Designing a minibinder against a Burkholderia cupin protein

The target is a cupin domain-containing protein from Burkholderia, possibly just one domain of it.

Target sequence: MAQDNKHVIERSRAFWIKRLDMAPHPEGGYFKYAFGSDIVRKTASGAERKDYSGIYFMVTHDSPSHFHQMVSDEIWYYHAGSALTMHVIDEQGKYHTTRLGPNPEHGDVLSVVMHGGWVFGASVDSGDYTLVSCAVVPGFDESDYRILTQSELLGKYPEYRSVIMKMAYQSLPG

The starting binder has 77 residues: QVYSDEEFQKMFMRFFKTMMKMMEQEEHKHHHKHGHGHHKSHHGSKSERVQRMMQMFQKMYRENQKKKREEEERQHQ

Computed backbone of the complex, before any changes:
């Protein structure tokens, strides 16, 4: 007789926030600084960056990763929770999505690269939360990062009004 | 005082904005050339600034959540 080994314990968002010591992120959701390279190098522009850095990140149904932009590539790795919709306006100005999540039979991928220069965000459209890791290559620096507003994005991409209203801040918090 | 998650998000965004303005002002002031070489020891501290800010903010939030739990426990006595 085969034993059923489908005992995957589904954890709440509160469990992960406490267990990983996560805090609210300005972009939305929750984060925990996880790692960074001990190696620091100069980029082509002459700026100094760690070779890489990473965080744990949680997107929730009520707090998406709002539209933002990075200089570095950012790699997202699925860990737990619901599927996550990655929203992208790429370097050609074309909107597309990728689904990060636990159900490959439904087209979910387990990891995805957000390339430098893309405008991107993430939403939980079904369920409560998604827990991921985000690795940034080269390592994160605040001068490489900006959160975009609805007015800026509508000025450039009026054809994407619906997703911009969903995924971008009207005004930055604070 | 015990703060909500939304209040913490706003505080972190304000700190982030302030840090970005300070960096912009420093870059503006450092446009002139120096005739002297720079020692290499200060490069490491700039690369870790964001990490330290994130870790400081996480510590503050952890203490807030601890206070919140203690308040809730007192209310159930």
């Amino acid at each position: 007789m085969a034993q059923d080994n489908k005992h995957v314990i589904e954890r709440s968002r509160a469990f992960w926030i406490k267990r990983l010591d996560m805090a609210p992120h300005p972009e939305g959701g929750y984060f925990k600084y996880a790692f960074g390279s001990d190696i620091v190098r100069k980029t082509a522009s002459g700026a100094e960056r760690k070779d890489y850095s990473g965080i744990y990140f949680m997107v929730t149904h009520d707090s998406p990763s709002h539209f933002h932009q990075m200089v570095s590539d950012e790699i997202w790795y699925y860990h737990a929770g619901s599927a996550l919709t990655m929203h992208v306006i790429d370097e050609q100005g074309k909107y597309h999505t990728t689904r990060l999540g636990p159900n490959p039979e439904h087209g979910d991928v387990l990891s995805v690269v957000m390339h430098g220069g893309w405008v991107f965000g993430a939403s939980v459209d079904s369920g409560d939360y998604t827990l991921v890791s985000c690795a940034v290559v080269p390592g994160f620096d605040e001068s490489d990062y900006r959160i975009l507003t609805q007015s800026e994005l509508l000025g450039k991409y009026p054809e994407y009004r619906s997703v911009i209203m969903k995924m971008a801040y009207q005004s930055l918090p604070g | 005082q015990v703060y909500s998650d939304e209040e913490f998000q706003k505080m972190f965004m304000r700190f982030f904005k302030t840090m970005m303005k300070m960096m912009e002002q420093e870059e503006h002031k450092h446009h002139h050339k120096h005739g002297h070489g720079h020692h290499k020891s200060h490069h490491g501290s700039k690369s870790e600034r964001v990490q330290r800010m994130m870790q400081m903010f996480q510590k503050m939030y952890r203490e807030n959540q601890k206070k919140k739990r203690e308040e809730e426990e007192r209310q159930h006595q």

The site spans the target's strands and loops from Asp21 to Tyr33, a patch from Phe140 to Tyr145, and the tail ending in Pro173 and Gly174. The binder meets it with two helices. Every structure and binding verdict here comes from computation, and none from experiment.

1. What does G35D + V50F + R69E do? The mutant ranks about level with the start, which remains the working design. Binder position 35, in a loop, stays clear of the target. On the second helix, Phe50 lies against the target's Phe140 and Glu142, as valine did. Glu69 turns a like-charge approach to the target's Lys18 into a salt bridge, but the binder's Gln51 trades its hydrogen bond with Tyr33 for one with Lys50, and its Met54 leaves Phe140. Gains and losses may cancel.

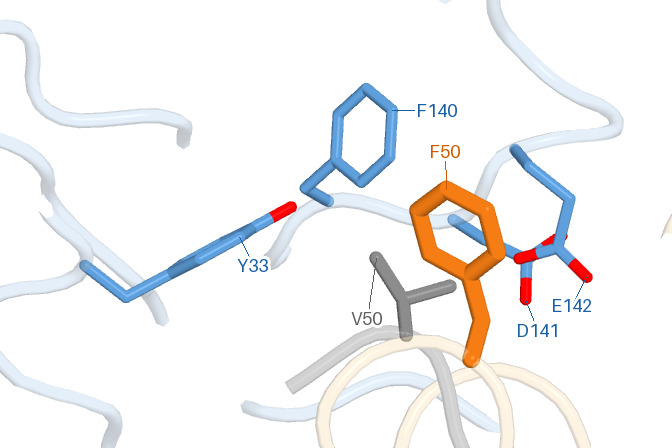
V50F beside target Tyr33, Phe140, Asp141 and Glu142, with the old side chain gray, the new one orange and the target's residues blue. These views use one predicted model apiece and draw its polar contacts as dashes; some don't hold up in repeat predictions, and the text doesn't count them.

2. How does D5N + F12R + R49E fare? It is expected to be a far weaker binder, with no reliable placement on the target. On the binder's first helix, Asp5 had hydrogen-bonded to target Tyr30, while Phe12 had rested on Pro26 and Phe31. Arg49, on the second, had no steady partner. A charged arginine on that nonpolar patch is a plausible cause, though the replacements are not tested separately.

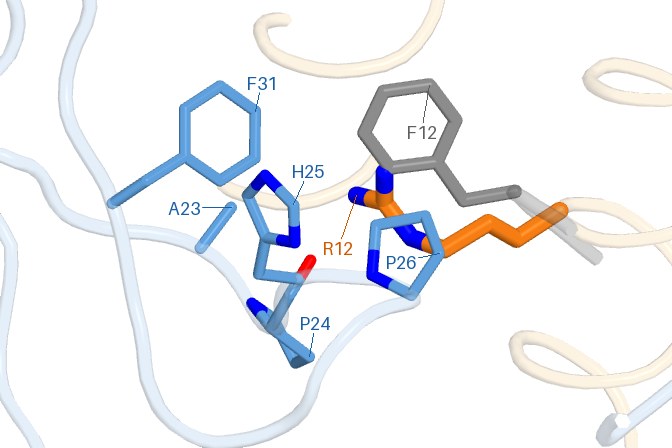
F12R overlaid on the earlier pose, with target Pro24, Pro26 and Phe31.

3. What happens with R62N? It ranks far worse, and the model cannot settle on a bound arrangement. Arg62, on the binder's second helix, had formed a salt bridge with the target's Asp21. Asparagine is shorter and neutral, so losing that charge pair probably explains the drop.

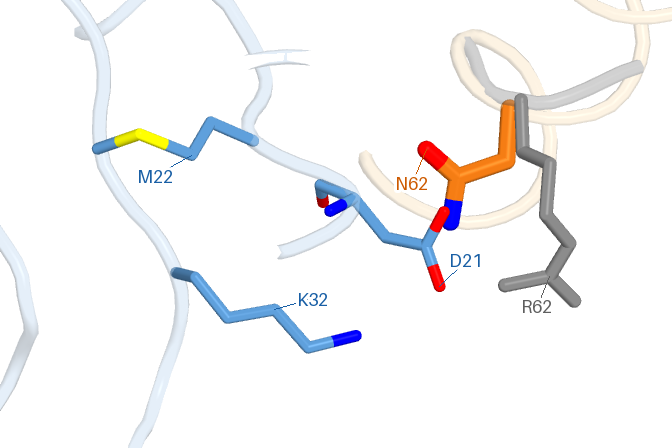
R62N with target Asp21, Met22 and Lys32.

4. What is the effect of M13Y? It is predicted to diminish binding sharply. Met13, on the binder's first helix, sits against target Pro26 and Pro173. Tyrosine keeps these and also reaches Ile147 and Leu172, while the binder's Gln9 slips off Pro173. The contacts do not explain so large a fall.

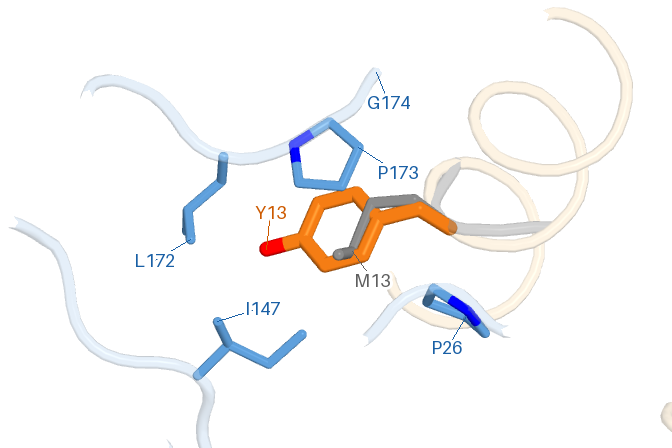
M13Y among target Pro26, Ile147, Leu172, Pro173 and Gly174.

5. How does M20Q compare? It is predicted to boost binding and becomes the working design. Met20, on the binder's first helix, merely leaned on target Glu142. Glutamine keeps that contact and adds hydrogen bonds to the backbone of Glu142 and Tyr145. Its amide likely satisfies polar groups that methionine could only cover.

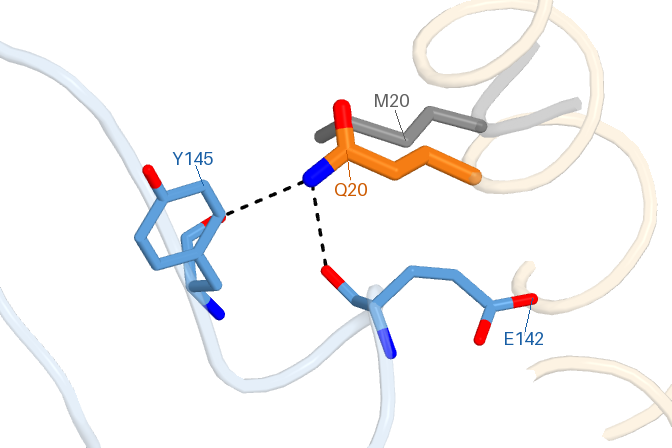
M20Q with target Glu142 and Tyr145.

6. What does Y61V do? By the model, this mutant is much less likely to bind, and its position on the target is uncertain. Tyr61, on the binder's second helix, had lain across target Met22, Ala23 and Pro24. Valine is probably too short to cover that stretch, and it also favors helices less.

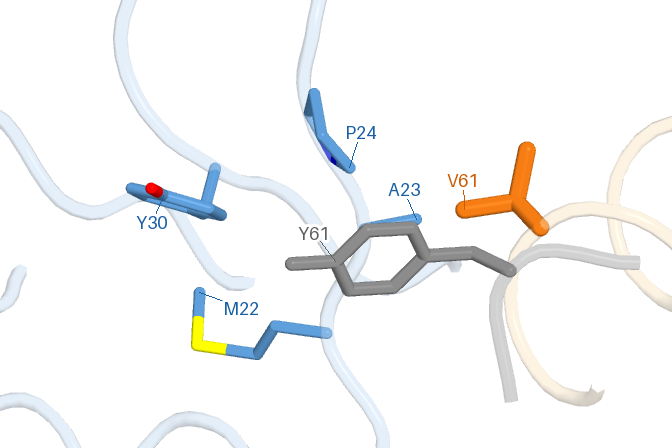
Y61V overlaid on the earlier pose, with target Met22, Ala23, Pro24 and Tyr30.

7. What comes of F57Y? The ranking hardly moves, so Phe57 stays. On the binder's second helix, phenylalanine only grazes target Ala23. Tyrosine settles against Ala23 and Phe31 and hydrogen-bonds to the backbone of Pro24. The contacts leave it unclear why this brings no predicted gain.

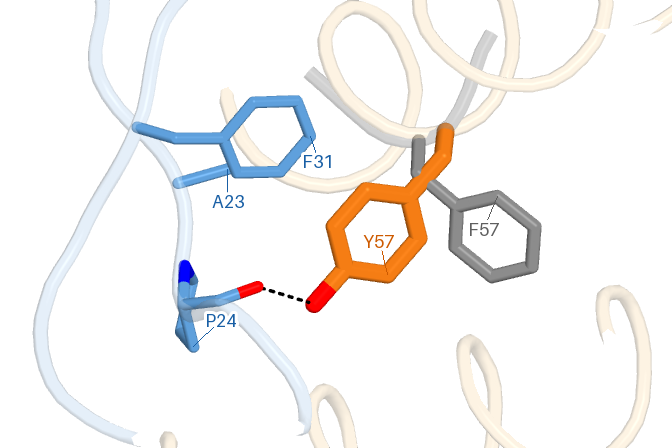
F57Y with target Ala23, Pro24 and Phe31.

8. How does Q9L + M13L + M54L fare? It ranks far below the working design and yields no dependable complex. Binder Gln9 had hydrogen-bonded to target Tyr169 and the backbone of His25 and Pro26, which a leucine side chain cannot do. Met13 had touched Pro26 and Pro173, and Met54 had touched Phe31, Tyr33 and Phe140. Lost hydrogen bonds or leucine's branched shape could each be responsible.

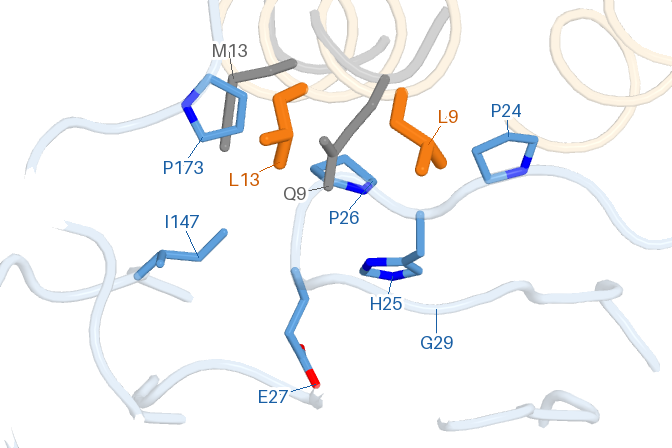
Q9L + M13L overlaid on the earlier pose, with target His25, Pro26, Ile147 and Pro173.

9. What happens with E27Q + V50K + Y61L? Predicted binding drops steeply, leaving no trustworthy pose. Binder Glu27 had only brushed target Ala47 and Ser143. Lysine brings a charge to where Val50 met Phe140 and Glu142, and leucine removes the ring that covered Met22 through Pro24. This agrees with Y61V in suggesting a need for an aromatic at 61, although Lys50 may contribute.

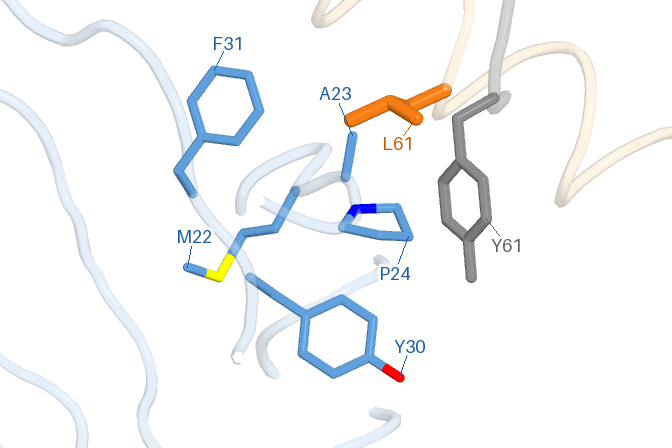
Y61L overlaid on the earlier pose, with target Met22, Ala23, Pro24 and Tyr30.

10. What is the effect of F16L + V50Y + Q58P? A far weaker binder is expected, with no convincing fit to the target. Binder Phe16 had nestled against target Phe140, Glu142 and Tyr145, and Val50 against Phe140 and Glu142. Gln58 had touched Phe31 and Lys32 and hydrogen-bonded to the backbone of Tyr33. Proline cannot supply that side-chain bond and tends to break helices, making it a likely cause, though the smaller Leu16 or bulkier Tyr50 could also matter.

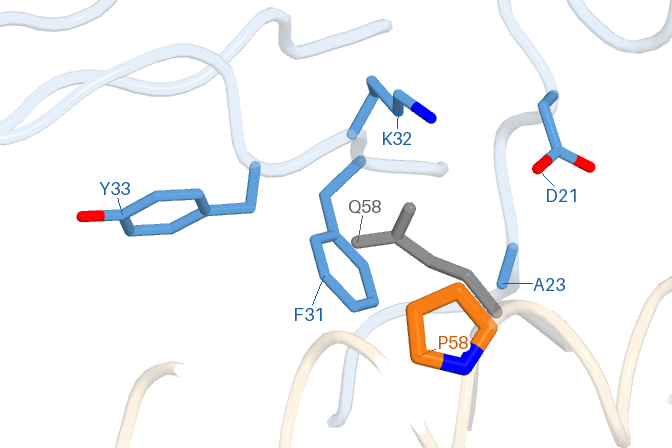
Q58P overlaid on the earlier pose, with target Phe31, Lys32 and Tyr33.

11. How does Q9R + M13Y + K67R compare? It ranks better, and all its replacements join Gln20 in the working design. Binder Arg9 gives up glutamine's bonds to target Tyr169 and Pro26 but stretches along Pro24, His25, Pro26, Gly28 and Gly29, hydrogen-bonding to Ser63 and the backbone of His25 and Gly29. Tyr13 extends methionine's contacts to Ile147, Leu172 and Gly174. Position 67 stays off the target.

M13Y alone ranked far worse, so its value appears to depend on its surroundings. Arg9, which no longer touches Pro173 as glutamine did, may leave room for the ring. Gln20 is also present now, however, and no single replacement can take the credit.

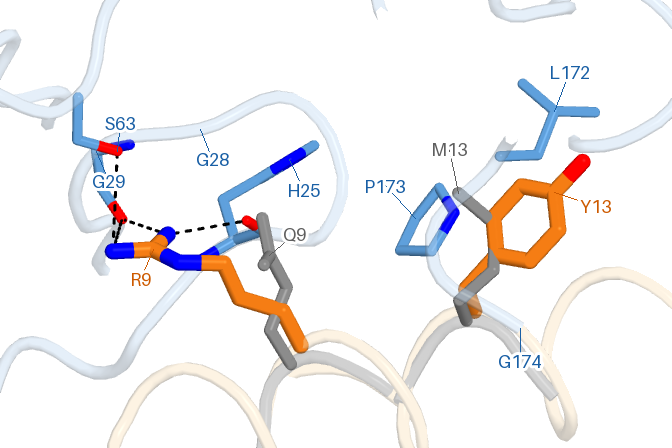
Q9R + M13Y with target His25, Gly28, Gly29, Ser63, Leu172 and Pro173.

12. What does R69E do alone? Predicted binding is essentially unchanged, and Arg69 is kept. Late in the binder's second helix, neither side chain holds a steady target contact. The salt bridge to target Lys18 seen in the first mutant does not recur.

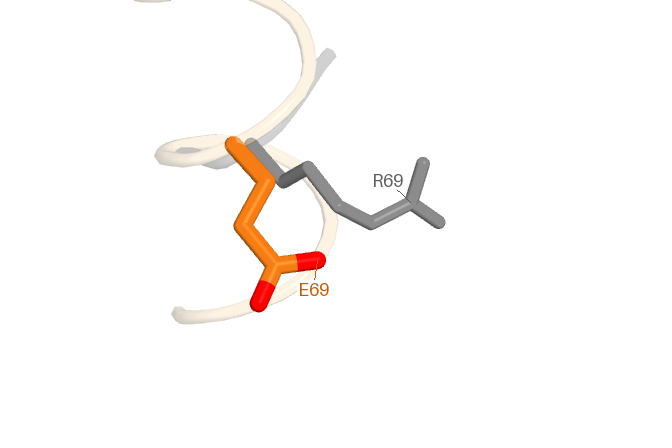
R69E, with no target residue near enough to draw.

13. What comes of F12H? It ranks about the same, so Phe12 remains. Histidine rests on target Pro26 and Phe31 just as phenylalanine does, although the binder's Gln51 loses its hydrogen bond to Tyr33. A flat ring seems sufficient here, even a more polar one.

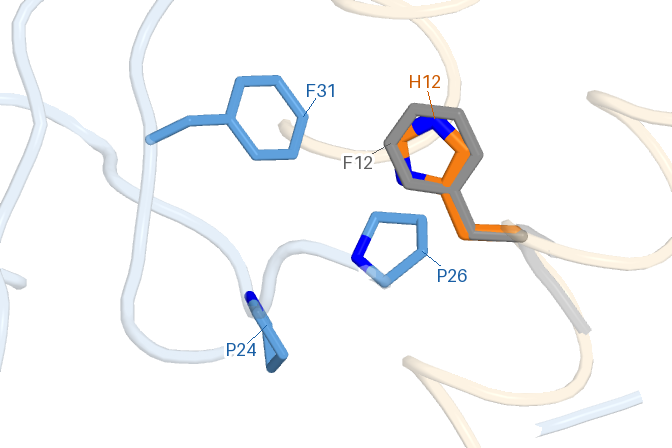
F12H with target Pro24, Pro26 and Phe31.

14. How does K21R fare? The mutant is about as likely to bind, by the model, and is not carried forward. This position on the binder's first helix keeps its positive charge and has no lasting target partner either way. A new contact between binder Val50 and target Asp141 makes no evident difference.

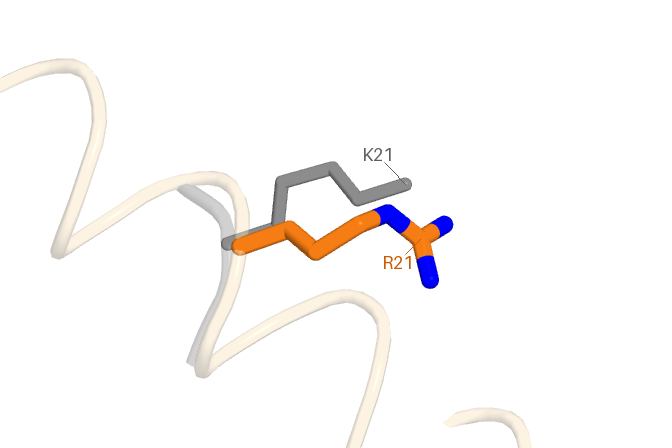
K21R, with no target residue within drawing range.

15. What happens with K10R? The ranking holds steady, and Lys10 stays. On the binder's first helix, lysine touches target Pro173, and arginine also reaches Gly174. Either long, positive side chain appears to suit this spot beside the target's tail.

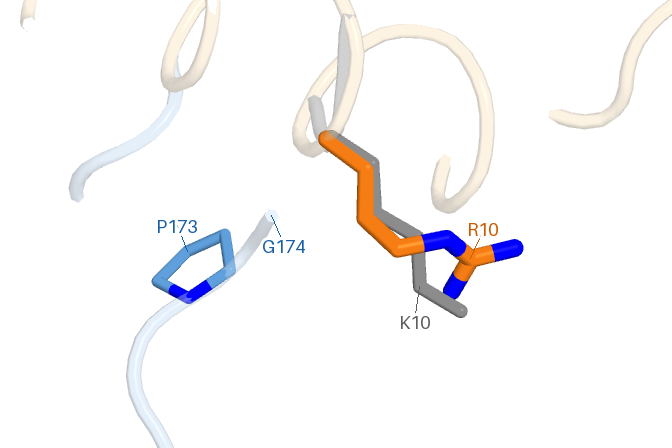
K10R with target Pro173 and Gly174.

The best design overall comes from mutant 11. It carries Q9R + M13Y + M20Q + K67R and is expected to be a far stronger binder than the start, with a confidently modelled interface.

Final sequence: QVYSDEEFRKMFYRFFKTMQKMMEQEEHKHHHKHGHGHHKSHHGSKSERVQRMMQMFQKMYRENQKRKREEEERQHQ

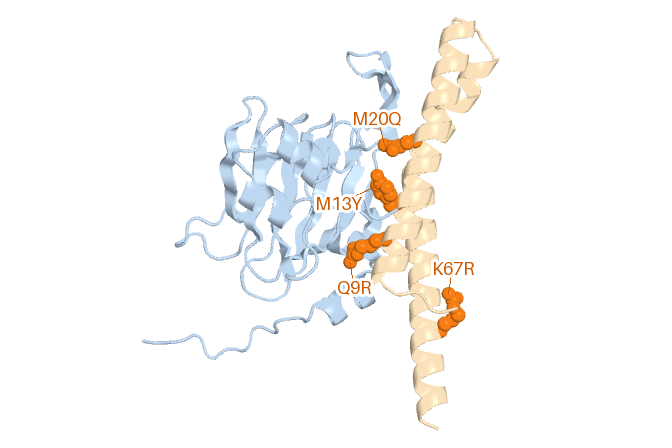
The whole final complex, with the target pale blue, the binder pale orange and the side chains that differ from the start as orange spheres.

The predictions favor a binder that covers this target's prolines and aromatic rings while hydrogen-bonding to its exposed backbone. On the first helix, they favor glutamine at 20 for the backbone of target Glu142 and Tyr145, and arginine at 9, along the His25 to Gly29 turn, together with tyrosine at 13 against Pro26 and the tail. Phenylalanine or histidine at 12 suits target Pro26 and Phe31. On the second helix, they favor tyrosine at 61 over target Ala23 and Pro24, and arginine at 62 for Asp21. Binder Phe16, Val50, Met54 and Gln58 also line the interface, though none is tested alone.

The predictions argue against shrinking binder residue 61, putting a short neutral side chain at 62, or adding Tyr13 by itself to the starting design. Less certainly, because they come only in combinations, they warn against arginine at 12, leucine at 9, lysine at 50 and proline at 58. The replacements tried at 10, 21, 57 and 69 offer no predicted advantage.